The surface covered by the binder was a stretch of β-sheet, where isoleucines and a phenylalanine lay among charged side chains, bordered by loops bearing acids and amides. It belonged to a 3-hydroxyacyl-ACP dehydratase of the FabZ family from Streptococcus mutans, and the binder was a nanobody.

Target sequence: MNDVRKKLKQRPPFLMVDRVIKADEDEVTCEKFVSENAAYLQGHFPEDPVFPGVLIIEFAAQSSMFLDFEKLGLEANNGYLANVEKFTFSELVRPGTILISRVHFKRVFGNFVITECEISDDQNNKVAKGILKFFIESKIN

Starting nanobody: QVQLQESGGGLVQPGGSLRLSCAASGSVSSILHMGWYRQPPGKQREWVATISDDDVIYYADSVKGRFAISRDNAKNTVYLQMNDLKPEDTAVYYCNAFDLDSTSWGQGTQVTVSS

A model of the two together, with the target as the first chain:
Amino acid sequence: MNDVRKKLKQRPPFLMVDRVIKADEDEVTCEKFVSENAAYLQGHFPEDPVFPGVLIIEFAAQSSMFLDFEKLGLEANNGYLANVEKFTFSELVRPGTILISRVHFKRVFGNFVITECEISDDQNNKVAKGILKFFIESKIN
Amino acid sequence: QVQLQESGGGLVQPGGSLRLSCAASGSVSSILHMGWYRQPPGKQREWVATISDDDVIYYADSVKGRFAISRDNAKNTVYLQMNDLKPEDTAVYYCNAFDLDSTSWGQGTQVTVSS
Repeated sequence: MNDVRKKLKQRPPFLMVDRVIKADEDEVTCEKFVSENAAYLQGHFPEDPVFPGVLIIEFAAQSSMFLDFEKLGLEANNGYLANVEKFTFSELVRPGTILISRVHFKRVFGNFVITECEISDDQNNKVAKGILKFFIESKIN
Repeated sequence: QVQLQESGGGLVQPGGSLRLSCAASGSVSSILHMGWYRQPPGKQREWVATISDDDVIYYADSVKGRFAISRDNAKNTVYLQMNDLKPEDTAVYYCNAFDLDSTSWGQGTQVTVSS
């Protein structure tokens, strides 16, 4: 497992990836435990905590940064989420859930990187899927 | 596949302690997490505690400070030490194991806390 904090600039409470389970040439698998502690769950919702769908998107986006951008001449920790497409949510996510992301390169053109994301939980339910587009700055050579 | 066998349940007075065990067999090398859930009488199953294969531990707020999860890798066994038990802890306790392909459950062990 890689040390997530060495690769991502985000820090708690906005660090959404707990560990990288595996990373292949074109695909990564990451996990996140959804804890009960959450400032973001106090308001969403006080008597019925549900992990927000927008944070599932953020989990997918942070997971995407563990793909191998180096081989493309791109600097992964210097990029921006440019577009969210076709995200569908099929299960509510409650505290105590472990989320698993599977993210792979879908398309690369210039500084734009498109990833396809699938999110499941630790009971093998499909939670979400969608497409993310990033603008990622070139490495200076 | 992974097979799970719980043990250690029983009847205990409030304030007492119990230790649950969950022995795993089969394809145990692929397990990413093992943990405990419980189903109180007339309620839905709820999460209690989880331990990862790299020894990261999580607890539900209702049991923090009273329950401790641990693992013995040589025996492929996960334990739940339950201290300061309360009537609200009465439930069937289930062991769970997760890998990327599947989720496995034990058959459950009854814990009853009553005066």

All structures and effects on binding were computed, not measured. Residues are numbered sequentially along each chain, without an antibody scheme. Each step changed the best binder so far, called the reference, and was compared with it.

The first step combined Ser52Ala in CDR2 with Phe98Trp in CDR3, and the predicted verdict was weaker binding. The binder's Ser52 had only grazed target Arg19, whereas Phe98 had rested against target Ile100 and Asp122. The variant could not be placed reliably. The larger indole may have fitted poorly, but neither change was tested alone.

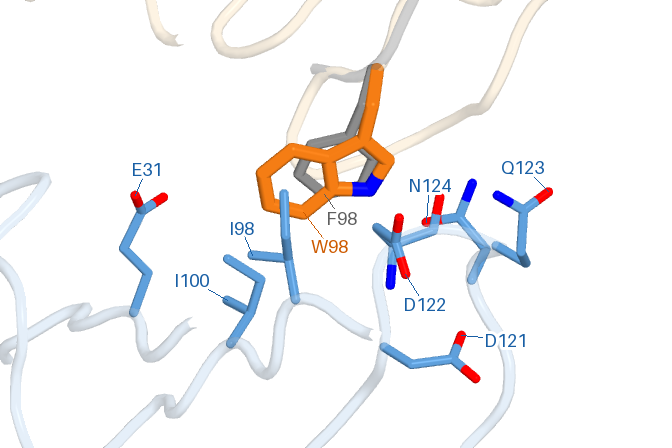
Phe98Trp overlaid on the earlier pose near target Ile98, Ile100 and Asp122, with the old side chain gray, the new one orange and target residues blue. In every panel, a dashed line is a polar contact in that particular model; the text follows the consensus of the predictions, so the two can differ.

With Thr50Ser in CDR2 and Asn96Gly in CDR3, the binder was expected to bind far worse. Thr50 had brushed target Ile98, and Asn96 target Gln123. Such faint contacts did not explain why no credible pose remained; the smaller residues perhaps gave the binder's loops less support.

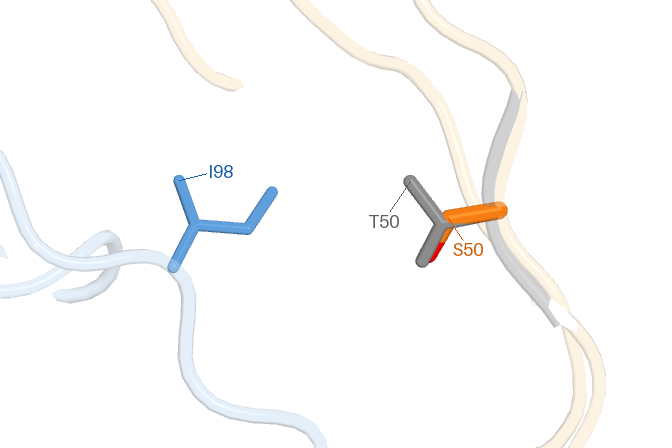
Thr50Ser overlaid on the earlier pose beside target Ile98.

As a variant of the reference, Leu100Asp in CDR3 was a far weaker predicted binder. The leucine had lain against target Ile100, with a backbone hydrogen bond to target Arg102. Aspartate gave no dependable pose despite that nearby arginine, probably because a carboxylate is costly to strip of water against a nonpolar surface.

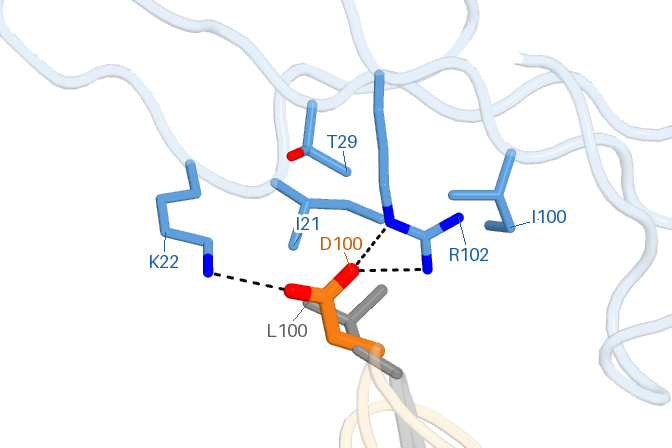
Leu100Asp among target Ile21, Thr29, Ile100 and Arg102.

In the calculations, Ser102Asn in CDR3 appeared neutral. Both small polar side chains merely skimmed target Asn124, and the starting design remained the reference.

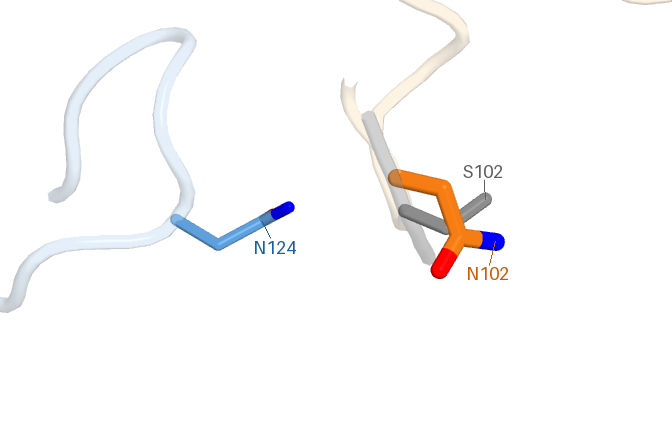
Ser102Asn beside target Asn124.

The computed effect of Ser30Gly in CDR1 with Tyr58Arg in CDR2 was favorable. Binder position 30 had no lasting target contact in either form. Arg58 kept the tyrosine's packing against target Phe33 and added a salt bridge to target Asp18. Arginine can lie along an aromatic ring while pairing with an acid, which made it the likelier, though unproven, source of the gain. Hydrogen bonds also appeared from binder Asp61 to target Asn37 and from binder Asn96 to target Gln123, as did a backbone bond between binder Ser102 and target Asn124. Both changes were carried forward.

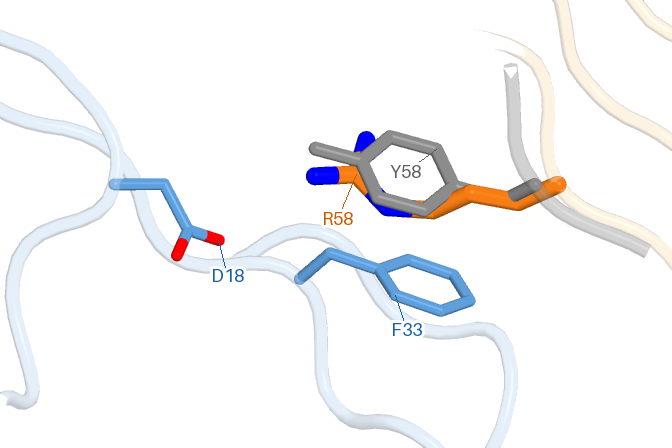
Tyr58Arg with target Asp18 and Phe33.

The CDR2 mutant bearing Asp54Tyr and Arg58Ser was predicted to bind far less avidly than the reference. Asp54 had formed a salt bridge with target Arg19, while Arg58 had engaged target Asp18 and Phe33. Neither replacement was charged, and no reliable pose emerged, suggesting that these adjacent target charges needed at least one of their partners.

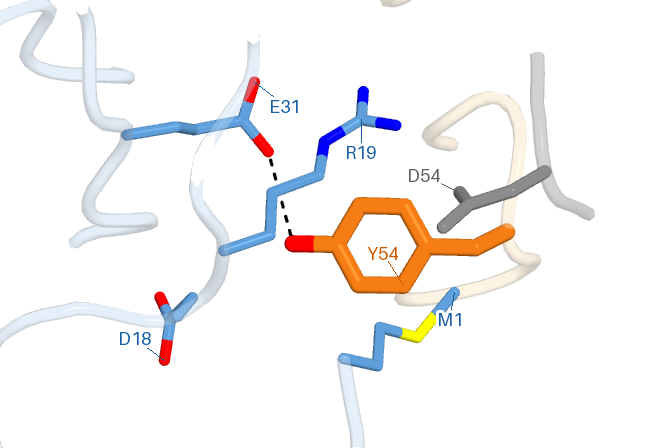
Asp54Tyr near target Asp18, Arg19 and Glu31.

For Ile57Ala in CDR2, modelled binding held about steady. Neither side chain made a persistent contact with the target, and the change was not kept.

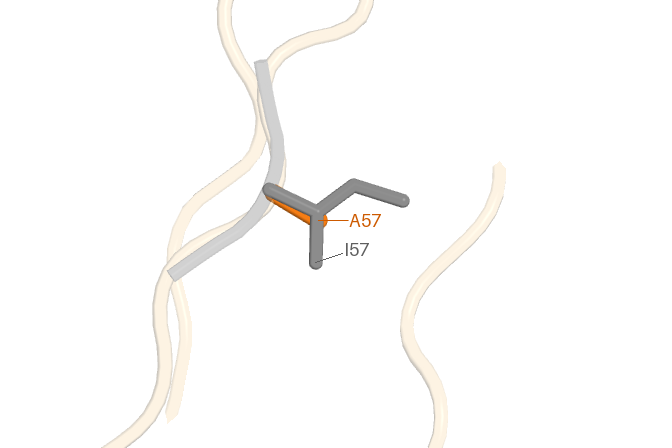
Ile57Ala, with no target residue near enough to be drawn.

When Arg58Tyr and Ser102Thr were made together, the binder was expected to bind worse. The restored tyrosine still met target Phe33 but offered no salt bridge to Asp18. In CDR3, Thr102 only grazed target Asn124, where serine had had a backbone hydrogen bond, and binder Asn96 lost its bond to target Gln123. This supported the value of Arg58, although the threonine may have shared the blame.

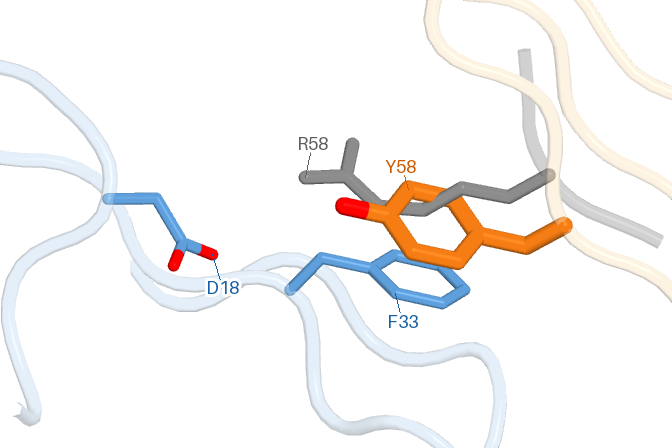
Arg58Tyr with target Asp18 and Phe33.

Relative to the reference, Phe98Ile with Leu100Phe gave a much weaker binder in the model. Both CDR3 residues had leaned on target Ile100, with Phe98 also reaching target Asp122 and Leu100 target Thr29. Exchanging the aromatic and aliphatic character of the two positions left no trustworthy pose, so shape seemed to matter as well as hydrophobicity.

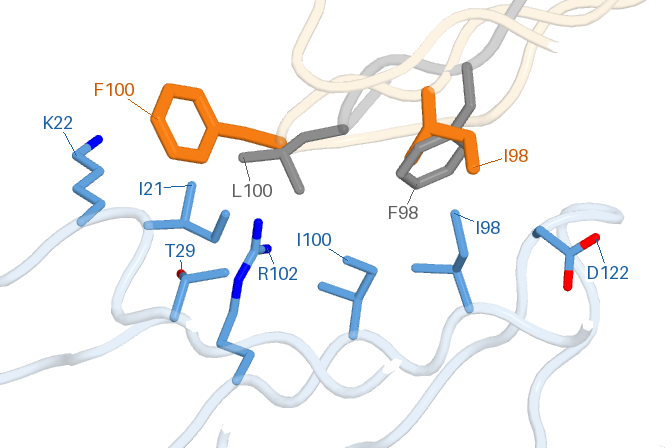
Phe98Ile and Leu100Phe near target Ile21, Thr29, Ile100 and Asp122.

Asp99Thr in CDR3 appeared to boost predicted binding. Old and new residues alike scarcely reached target Asn124. Nearby, binder Thr103 gained a hydrogen bond to that asparagine, while binder Asn96 lost its bond to target Gln123 and binder Leu100 moved off target Ile100. These mixed shifts did not clearly explain the gain, though removing a negative charge may have suited an acid-rich site. The variant became the reference.

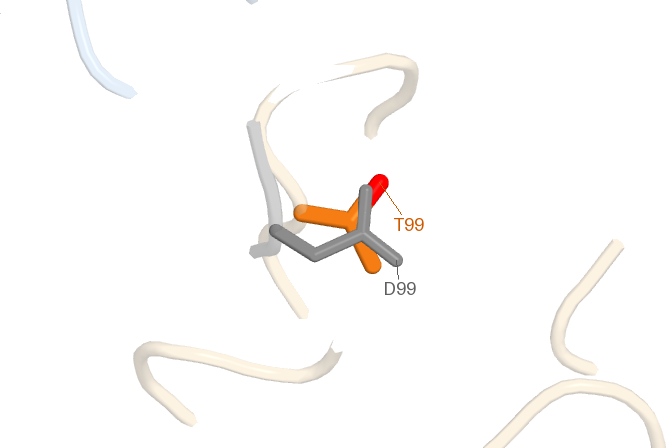
Asp99Thr, with no target residue close enough to be shown.

The calculated effect of Leu100Tyr was strongly unfavorable. The CDR3 leucine had by then settled against target Ile21 and Thr29, with a backbone hydrogen bond to target Arg102. Tyrosine could not be positioned with confidence; its long, flat, hydroxyl-tipped side chain presumably suited this patch less well than a compact hydrocarbon.

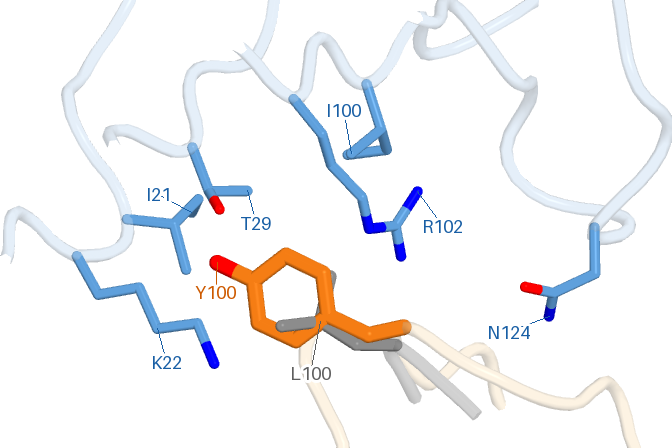
Leu100Tyr overlaid on the earlier pose near target Ile21, Thr29, Ile100 and Arg102.

The mutant with Met34Thr in CDR1 and Asp101Lys in CDR3 was expected to bind more avidly than the reference. Binder position 34 had no stable target contact before or after, and position 101 only brushed target Asn124 in both forms. The new contact was indirect, as binder Phe98 extended its packing to that asparagine. A more positive CDR3 may have been welcome near target Asp122, or Thr34 may have adjusted the binder internally; the step could not distinguish the two. Both changes were retained.

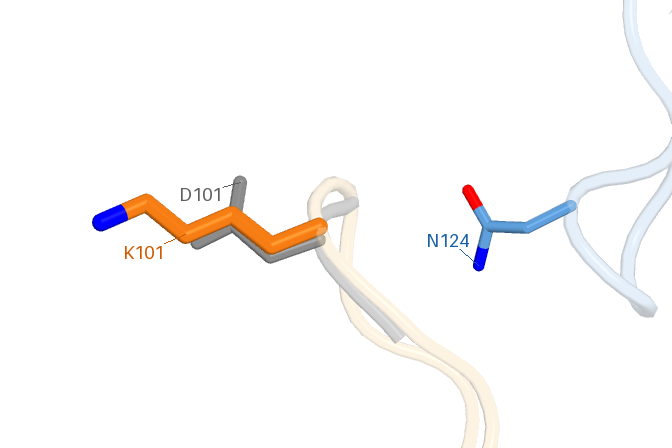
Asp101Lys beside target Asn124.

For Asp54Pro in CDR2 with Asn96Tyr in CDR3, the predicted verdict was much weaker binding. Where Asn96 had skimmed target Gln123, tyrosine packed against and hydrogen-bonded to target Asp122. The binder's framework Tyr37, however, lost its own bond to that aspartate and came to rest on target Gln123. Pro54 barely reached target Arg19, and the salt bridges from binder positions 53, 54 and 58 all vanished, leaving Asp53 with a backbone hydrogen bond to Arg19. Proline may have distorted CDR2, at a cost the new contacts could not repay.

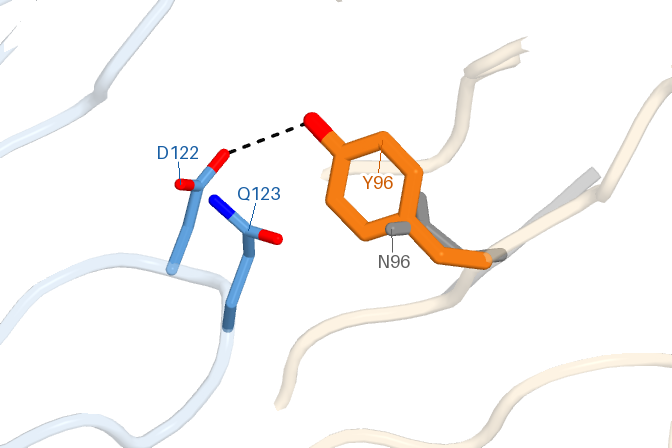
Asn96Tyr with target Asp122 and Gln123.

With Leu100Gln, the binder was predicted to bind far worse. Leucine had packed against target Ile21 and kept the backbone bond to target Arg102, whereas glutamine yielded no convincing pose. Since the two are similar in size, polarity was the probable fault. Taken with the aspartate and aromatic variants, this pointed to a need for a nonpolar side chain of leucine's shape.

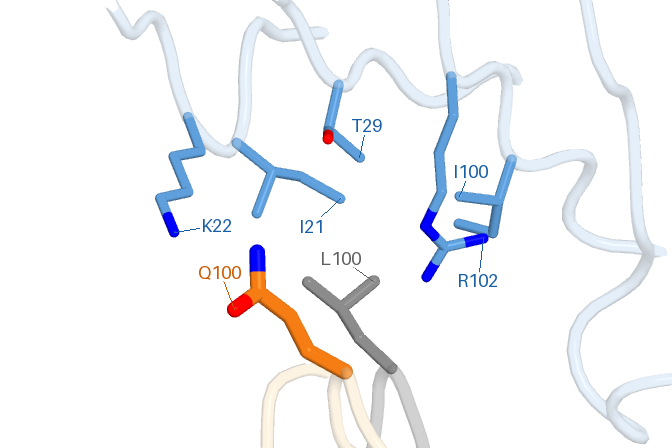
Leu100Gln among target Ile21, Thr29, Ile100 and Arg102.

As a variant of the reference, Leu32Ile in CDR1 was computed to bind about equally well. Leucine's packing on target Ile21 gave way to glancing contacts with target Arg19, Ile21 and Glu31, and the binder's Tyr37 and Trp105 lost their hydrogen bonds to target Asp122 and Gln123. The contacts did not explain why these losses cost so little. Leu32 was kept.

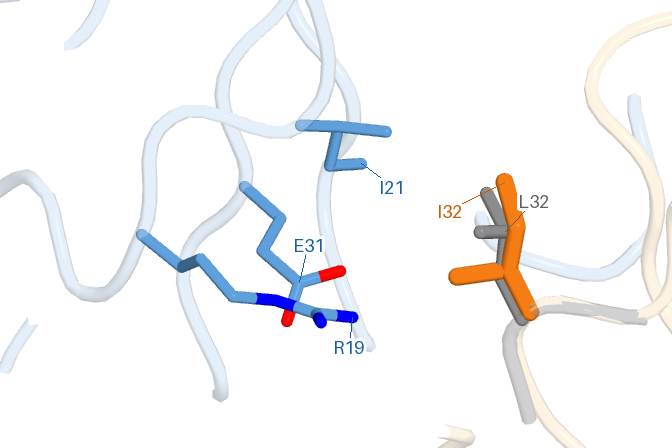
Leu32Ile near target Arg19, Ile21 and Glu31.

The best design overall carried Ser30Gly, Met34Thr, Tyr58Arg, Asp99Thr and Asp101Lys. Its predicted binding was far better than that of the starting nanobody, and its interface was modelled with moderate confidence.

Final nanobody: QVQLQESGGGLVQPGGSLRLSCAASGSVSGILHTGWYRQPPGKQREWVATISDDDVIRYADSVKGRFAISRDNAKNTVYLQMNDLKPEDTAVYYCNAFTLKSTSWGQGTQVTVSS

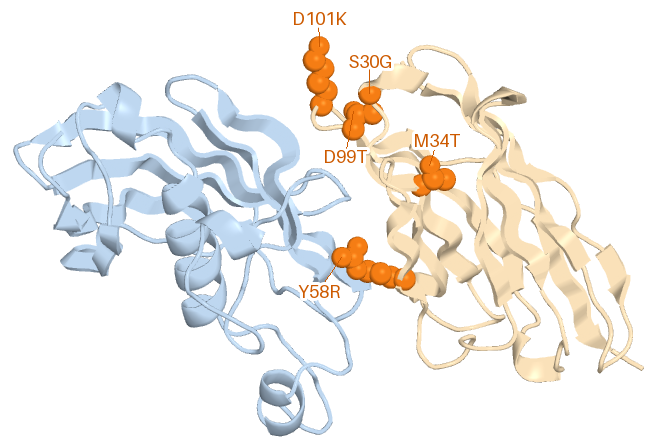
The final complex, with the target pale blue, the binder pale orange and side chains that differ from the start as orange spheres.

The predictions favored a binder that matched the target's charges through CDR2, with Asp53 and Asp54 facing target Arg19, and Arg58 spanning target Asp18 and Phe33. In CDR3 they favored Phe98 against target Ile100 and Leu100 near target Ile21. They also preferred threonine to aspartate at binder position 99 and, less certainly, lysine at 101.

Other binder residues supported the modelled interface but were never varied. His33 met target Glu31 and Ile98, Trp47 covered target Phe33 and Gly96, and Asp61 bonded to target Glu36 and Asn37. The binder's Tyr37, Thr103 and Trp105 held the target loop from Asp122 to Asn124.

Single changes at binder positions 32, 57 and 102 made little predicted difference. The clearest thing to avoid was a charged, polar or aromatic replacement for Leu100. On the weaker evidence of paired changes, the predictions also disfavored resizing Phe98, trimming Thr50 and Asn96 together, and giving up the CDR2 salt bridges.